# Mutating a helical minibinder against a NusG-like domain

A phenylalanine on a target helix presents its ring at the heart of this site, with a lysine and an arginine to one side and a strand edge beyond them. The target is a NusG-like N-terminal domain-containing protein from Planctomycetota, and the binder has 66 residues.

Target sequence: MLPSGCKSVGDLQGKWWVAHTKPRCEKTLAFDLLTNSVGYYLPMCRKDYVSGGRKRSSLIPAFPSYVFVCGDEADRLRALESGQIVRPIPVANQAEFVEELRSIETALLVRPSLDVYPFAVVGKRCRVRSGPLIGIEGRVIRRDNRQILVLAVTLLGSGVALEIDPALLEPVSE

Starting binder: QTKVEAVLEFFDRNIEVDDDEEELERLARAFERALERLGGEASEEELRALRKRQRKFLRRIEELQQ

The two are predicted to dock like this:
């Protein structure tokens, strides 16, 4: 979820930081940021489930308890006044962080039902060389003879995961 | 795009794609707080649009409780 009028995380101006919220406060914080004209990105995954014998669907945060915030110092102070942020987390490498978020954004637009990956992100660094996911970068791991691409936010040590055809991957140095 | 238009778009996205009753109730309460802040500056037409979406949220929540 991005503010209205923004199509990509790249359209937001300012300095990125991470808001650590109380659990299940991510959407309400995003709404508060919107009403205060503060830039944000809240990556959401679609989850299908059954409740009361009925099929239902909801959007859950890809990074539970985190909202990514973008703006100047006045925006940061205004966001903190909401009372919904347990702790602001600074982002040292802004360019790397933006590229990580762009990969997650692209993946969720193509595959809204990605899995949350709450584990330490390991594996070889790869880039998607073709198809609708072209240009996203992550780390590939092998599980049960399947290739899993993990798109991480390095600062948080977690990410989202998708199964991918190994023919679509090219290695990235380093 | 105005602040009221942005708020309406946010609501519409959550009403249409989210079936989590507790999350929708949480958002409805957040909306009420935002309406309080906006109400002094919003036009009568803008207030009417905001209240229409609030009623839509409440109806959606009621439907999910059945």
């Amino acid at each position: 979820m991005l503010p209205s009028g923004c199509k990509s995380v790249g359209d937001l101006q300012g300095k990125w930081w991470v808001a650590h919220t109380k659990p299940r406060c991510e959407k309400t914080l995003a709404f508060d940021l919107l009403t205060n004209s503060v830039g944000y990105y809240l990556p959401m995954c679609r989850k299908d489930y059954v409740s009361g014998g009925r099929k239902r669907s909801s959007l859950i945060p890809a990074f539970p308890s985190y909202v990514f915030v973008c703006g100047d110092e006045a925006d940061r102070l205004r966001a903190l006044e909401s009372g919904q942020i347990v702790r602001p987390i600074p982002v040292a490498n802004q360019a790397e962080f933006v590229e990580e978020l762009r990969s997650i954004e692209t993946a969720l637009l193509v595959r809204p039902s990605l899995d949350v990956y709450p584990f330490a992100v390991v594996g070889k660094r790869c880039r998607v060389r073709s198809g609708p996911l072209i240009g996203i970068e992550g780390r590939v791991i092998r599980r049960d003879n399947r290739q899993i691409l993990v798109l991480a936010v390095t600062l948080l040590g977690s990410g989202v995961a998708l199964e991918i055809d190994p023919a679509l991957l090219e290695p990235v140095s380093e | 795009q105005t602040k009221v238009e942005a708020v309406l778009e946010f609501f519409d996205r959550n009403i249409e794609v989210d079936d989590d009753e507790e999350e929708l109730e949480r958002l409805a309460r957040a909306f009420e707080r935002a309406l309080e802040r906006l109400g002094g500056e919003a036009s009568e037409e803008e207030l009417r649009a905001l209240r229409k979406r609030q009623r839509k949220f409440l109806r959606r929540i009621e439907e999910l409780q059945q």

All structures and binding effects here are predictions and may be mistaken. Mutations are always in the binder, and each design is compared with the reference, the best design so far.

## Design 1: Q1E, E23R, R37W

Binder Gln1 grazes the target, Glu23 pairs with target Arg24, and Arg37 bonds to target Asp32 and Thr35. Relative to the reference, predicted affinity is lowered. Both salt bridges vanish, and the new Arg23 brings positive charge to a basic patch, a plausible cost.

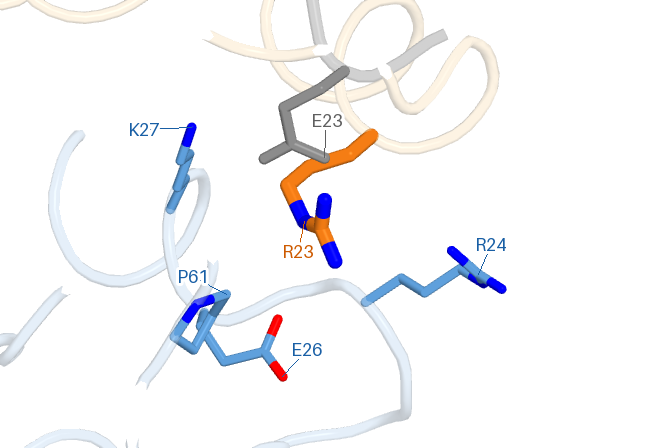
E23R near target Arg24 and Lys27, with the old side chain gray, the new one orange and target residues blue. Throughout, dashed lines are the polar contacts of just the one model drawn; the text goes by what most predictions agree on, which may be fewer bonds.

## Design 2: A6Q, E21A

Binder Ala6, in helix 1, touches target Ser4 and Leu34; Glu21 has no steady contact. Placed in the reference, the pair shifts predicted binding very favorably, and both are kept. Gln6 packs on Ser4 and Leu34, while binder Lys3 gains hydrogen bonds to target Leu34 and Ser37. Helix 1 may sit better, though Ala21 could contribute indirectly.

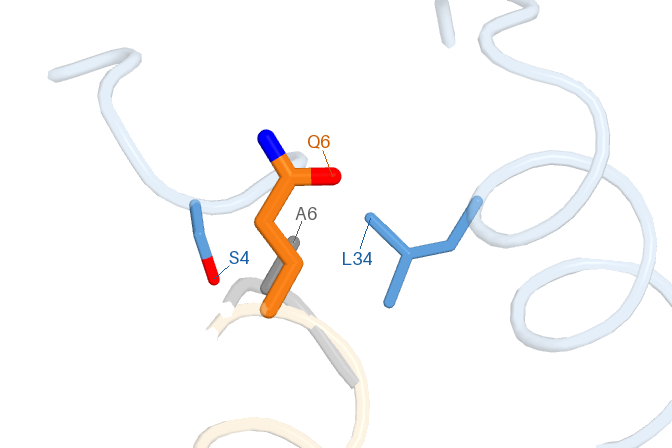
A6Q beside target Ser4 and Leu34.

## Design 3: K3A, Q6K

Binder Lys3 holds target Leu34, Thr35 and Ser37, with Gln6 packed nearby. For this variant, predicted binding deteriorates sharply. Ala3 loses hold and Lys6 retains only Leu34, which likely loosens the start of helix 1.

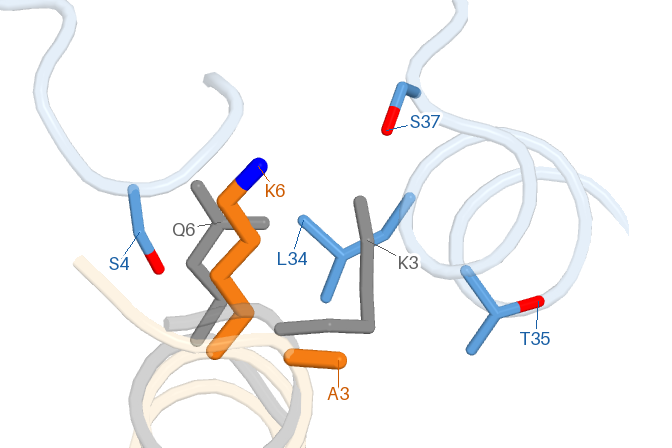
K3A and Q6K near target Ser4, Leu34, Thr35 and Ser37.

## Design 4: N14V, V17Q

Binder Asn14 hydrogen-bonds to target Lys27, and Val17 rests on target Leu59. Carrying these mutations, the binder is expected to attach more firmly, so this becomes the reference. Val14 packs on target Met1 and Gln17 stays on Leu59. Lys27 now pairs with binder Glu23, perhaps a better partner than a neutral amide.

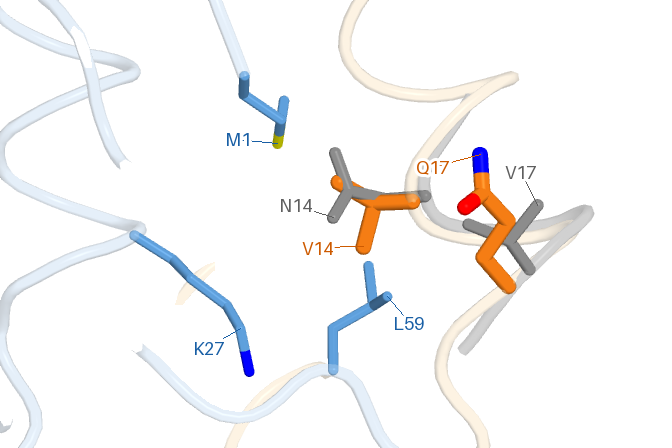
N14V and V17Q among target Met1, Lys27 and Leu59.

## Design 5: Q17R, E63Q

Binder Gln17 lies on target Leu59, while Glu63 brushes target Arg54 and Arg56. Predicted affinity falls. Arg17 still packs, but binder Asp18 loses its bond to the Leu59 backbone. Both mutations add net positive charge near a basic strand, which may be unfavorable.

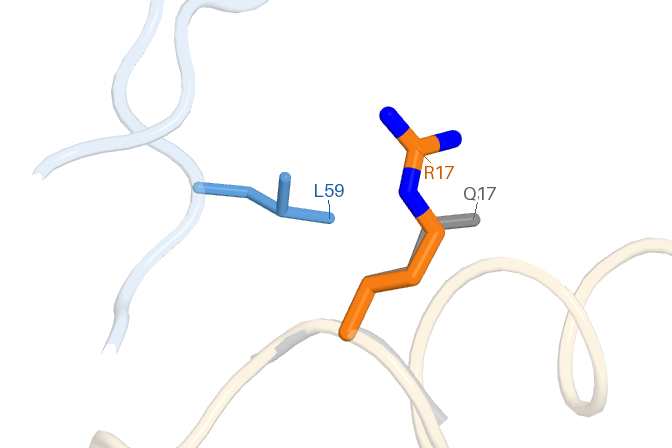
Q17R against target Leu59.

## Design 6: F10Y, R37E

Binder Phe10 nestles among target Met1, Ala30, Phe31 and Leu34; Arg37 bonds to target Thr35 and Asn36. The pair shifts modelled binding unfavorably. Tyr10 keeps the packing and adds a bond to the target Lys27 backbone, but Glu37 loses contact. Either that loss or burying a hydroxyl could be responsible.

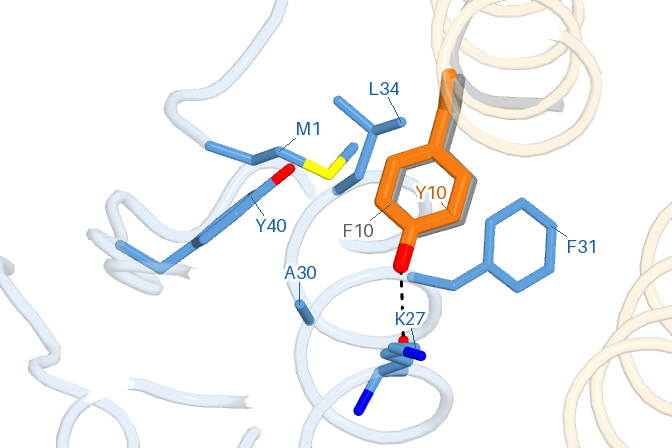
F10Y amid target Met1, Lys27, Ala30, Phe31 and Leu34.

## Design 7: R13F, E22R, R26N

Binder Arg13 skims target Met1 and Leu2. Glu22 forms a salt bridge with target Arg24, which Arg26 also contacts. For this variant, binding probably improves, and all three are carried forward. Phe13 packs on target Met1 and Leu59, a plausible hydrophobic gain. Arg22 now lies against Arg24 despite their like charges, while Asn26 largely withdraws.

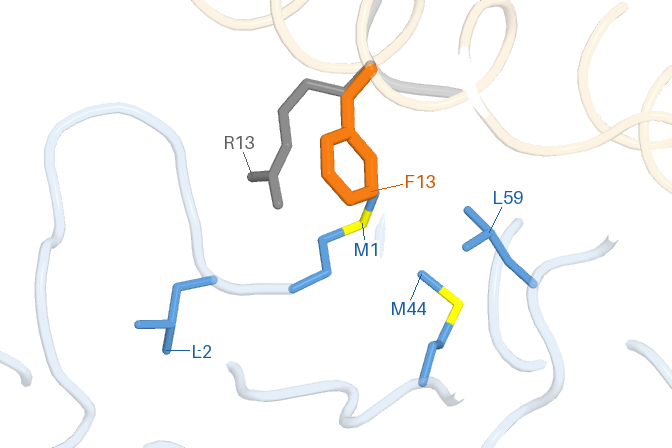
R13F near target Met1, Leu2, Met44 and Leu59.

## Design 8: Q1D, F13I

Binder Gln1 hydrogen-bonds to target Ser4, and Phe13 spans target Met1 and Leu59. With these mutations, the binder is predicted to attach less firmly. Asp1 keeps the bond, but Ile13 scarcely reaches Met1, suggesting that this position needs size as well as hydrophobicity.

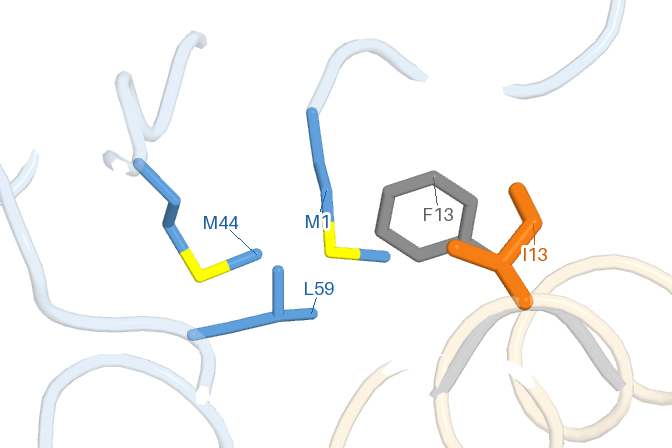
F13I beside target Met1, Met44 and Leu59.

## Design 9: D20N, F31V, L64S

Binder Asp20 pairs with target Arg24, the binder's Phe31 grazes the target's Phe31, and Leu64 packs on target Arg56. Computed affinity drops steeply. Asn20 touches Arg24 without a salt bridge, Val31 and Ser64 make no steady contact, and binder Gln17 and Asp18 lose their strand bonds. Shrinking the binder's Phe31 may also disturb its core.

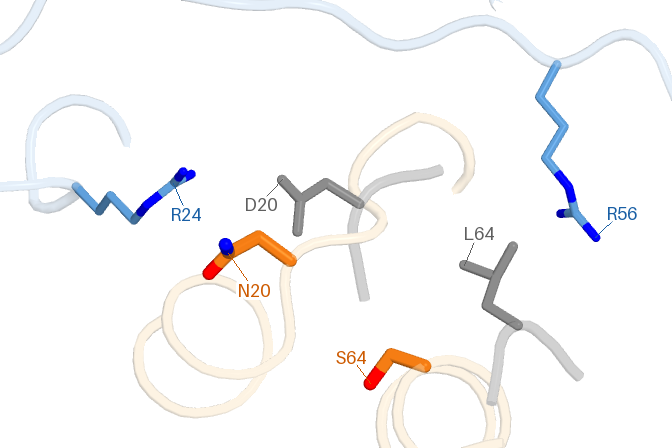
D20N and L64S with target Arg24 and Arg56.

## Design 10: K3R, V7S, L27S

Binder Lys3 grips the end of the target helix, Val7 touches target Phe31, and Leu27 packs on target Lys27 and Thr28. The set shifts predicted binding far in the unfavorable direction. Arg3 fails to reproduce the lysine's bonds and Ser27 nearly loses contact. Ser7 still meets Phe31, but probably offers the ring poorer nonpolar cover.

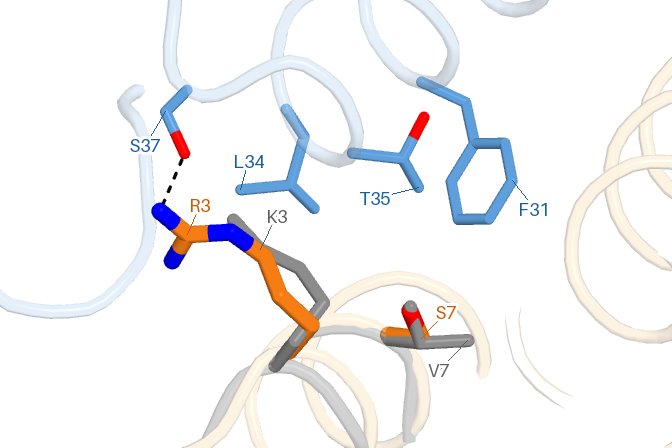
K3R and V7S near target Phe31, Leu34, Thr35 and Ser37.

## Design 11: Q6F, R37W

Binder Gln6 sits against target Ser4 and Leu34, and Arg37 bonds to target Thr35. For this variant, predicted binding deteriorates severely. No reliable bound arrangement emerges, so contacts cannot explain the result; crowding by the rings is only a guess.

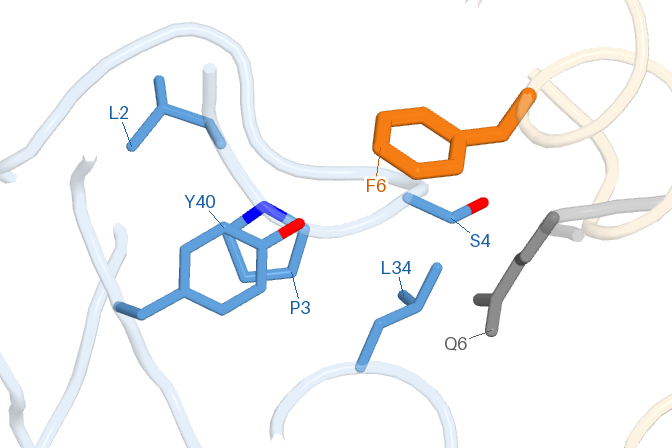
Q6F with target Ser4, Leu34 and Tyr40.

## Design 12: Q1L, L27Y, A30L

Binder Gln1 bonds to target Ser4, Leu27 lies on target Lys27 and Thr28, and Ala30 meets target Phe31. So mutated, the binder is expected to attach much less firmly. Leu1 packs on Ser4, Tyr27 keeps only Lys27, and Leu30 adds Thr28. The salt bridge from binder Asp20 breaks, as if the added bulk displaces helix 2.

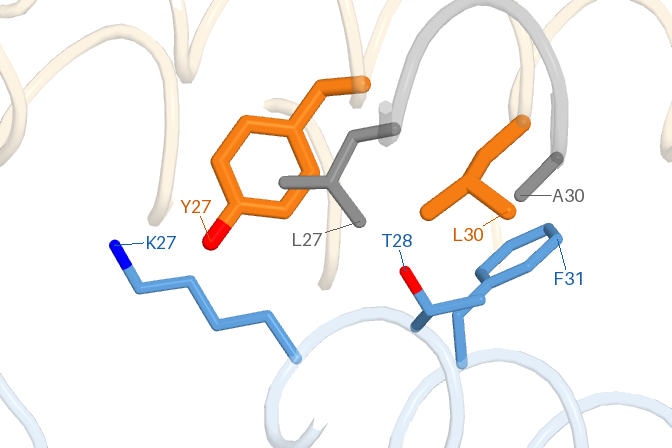
L27Y and A30L against target Lys27, Thr28 and Phe31.

## Design 13: E9L, D20L, L27I

Binder Glu9 bonds to target Ser4, Asp20 pairs with target Arg24, and Leu27 lies along the target helix. Predicted affinity is greatly lowered. The complex cannot be modelled with confidence, leaving the cause open, although leucine cannot replace the charge of Asp20.

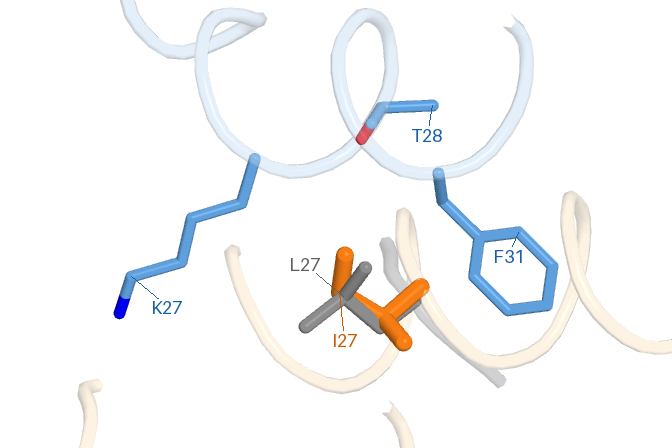
L27I near target Lys27, Thr28 and Phe31.

## Design 14: D18L, A30L

Binder Asp18, in the loop, pairs with target Lys27 and bonds to the target Leu59 backbone; Ala30 faces target Phe31. The pair shifts computed binding very unfavorably. Leu18 merely packs on Lys27, and binder Asp19 and Asp20 also lose polar contacts. Leu30 again reaches target Thr28, so crowding may compound the loop's losses.

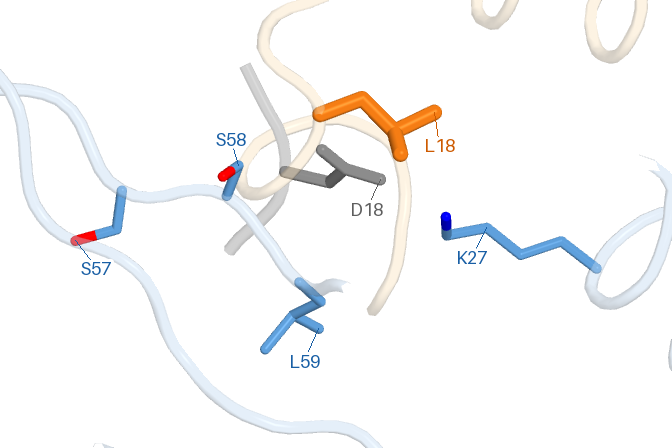
D18L near target Lys27, Ser57, Ser58 and Leu59.

## Design 15: F11V, Q17N, D19S

Binder Phe11 touches target Phe31, while Gln17 and Asp19 hydrogen-bond to Ser57 on the target strand. For this variant, binding probably persists about unchanged, and the reference stays. All three replacements keep their contacts, likely in part because the strand bonds rely heavily on backbone atoms.

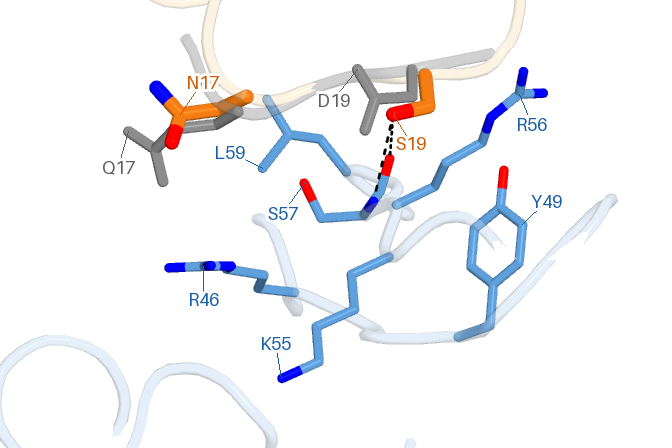
Q17N and D19S along target Arg56, Ser57 and Leu59.

## Design 16: E9L, E23Q

Binder Glu9 bonds to target Ser4, and Glu23 bridges target Arg24 and Lys27. Carrying both mutations, the binder is predicted to attach about as firmly, and neither is kept. Leu9 packs on Ser4 and Gln23 bonds to the Arg24 backbone. The Glu23 salt bridges appear dispensable, unless Leu9 offsets their loss.

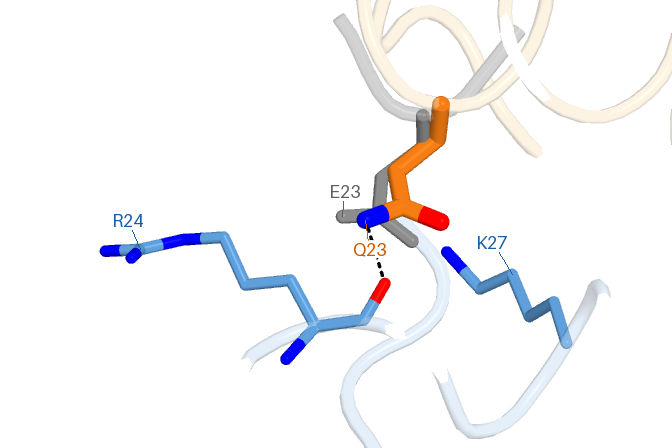
E23Q beside target Arg24 and Lys27.

## Design 17: E9R, D19S

Binder Glu9 contacts target Ser4, and Asp19 lies along target Arg56 and Ser57. Predicted affinity is lowered. Ser19 preserves its contacts, whereas Arg9 hardly touches Ser4. Since Ser19 is tolerated in design 15, Arg9 is the likelier cause.

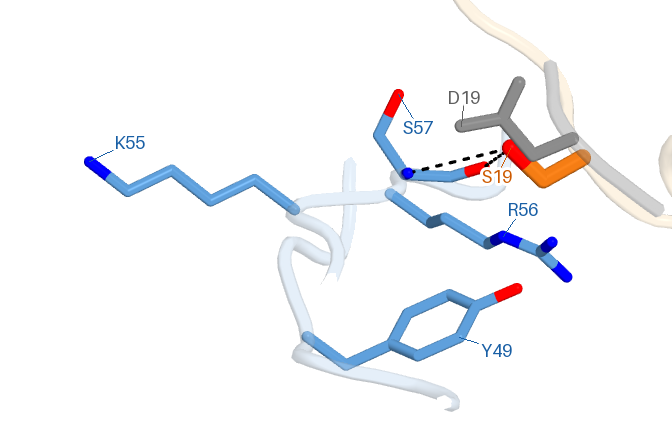
D19S by target Tyr49, Lys55, Arg56 and Ser57.

## Design 18: Q17L, R22K, R37W

Binder Gln17 contacts target Ser57 and Leu59, Arg22 leans on target Arg24, and Arg37 bonds to target Thr35. Together the mutations shift predicted binding sharply for the worse. Leu17 bonds through its backbone to Leu59 instead of Ser57, Lys22 drifts away, and Trp37 packs on Thr35. Binder Lys3 loses its hold there, possibly displaced by the tryptophan.

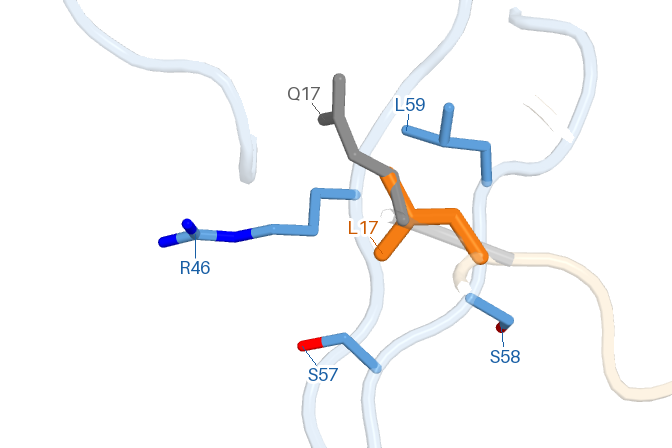
Q17L near target Arg46, Ser57, Ser58 and Leu59.

## Design 19: D20R, F31M, L64A

Binder Asp20 pairs with target Arg24, the binder's Phe31 sits at the interface margin, and Leu64 touches target Arg56. For this variant, modelled binding deteriorates greatly. Arg20 confronts Arg24 with like charge, Met31 stays marginal, and Ala64 loses contact. Binder Gln17 and Asp18 again lose their strand bonds, suggesting that the loop shifts.

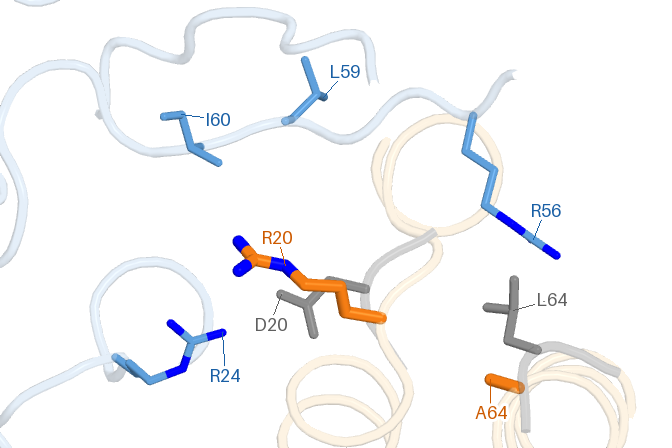
D20R and L64A with target Arg24 and Arg56.

## The final design

Design 7 is the best overall, with a confidently modelled interface and far better predicted binding than the start. It carries A6Q, R13F, N14V, V17Q, E21A, E22R and R26N.

Final binder: QTKVEQVLEFFDFVIEQDDDARELENLARAFERALERLGGEASEEELRALRKRQRKFLRRIEELQQ

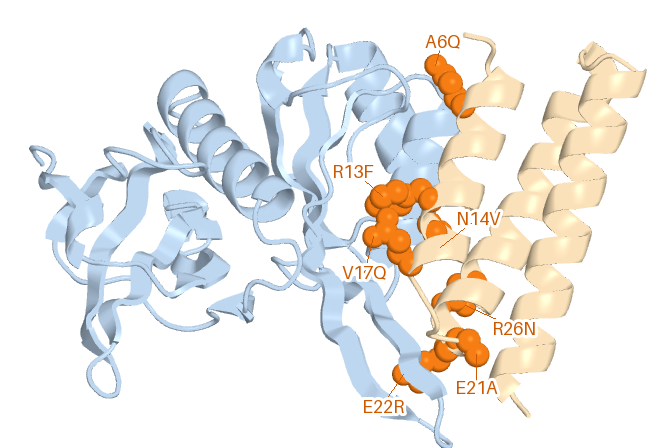
The final complex, with the target pale blue, the binder pale orange and side chains that differ from the start as orange spheres.

## What this target wants

Every design changes several residues, so single-position preferences are inferences. The predictions favor nonpolar cover for the target helix around its Phe31, supplied by binder Val7, Phe10, Leu27 and the small Ala30 and Ala34. They also favor a large aromatic at binder position 13, spanning target Met1 and Leu59.

Polar anchors flank this patch. At one end, the favored binder residues are Lys3, Gln6 and Arg37, near target Leu34 and Thr35. At the other, binder Asp18 and Asp20 meet target Lys27 and Arg24, neutral amides suit position 17, and Leu64 rests on target Arg56. Binder positions 11, 19 and 23 appear more forgiving.

The predictions argue against removing the charge at binder position 18 or 20, replacing Lys3 or Leu27, adding bulk at 30, and placing tryptophan at 37 or arginine at 9, 17 or 23.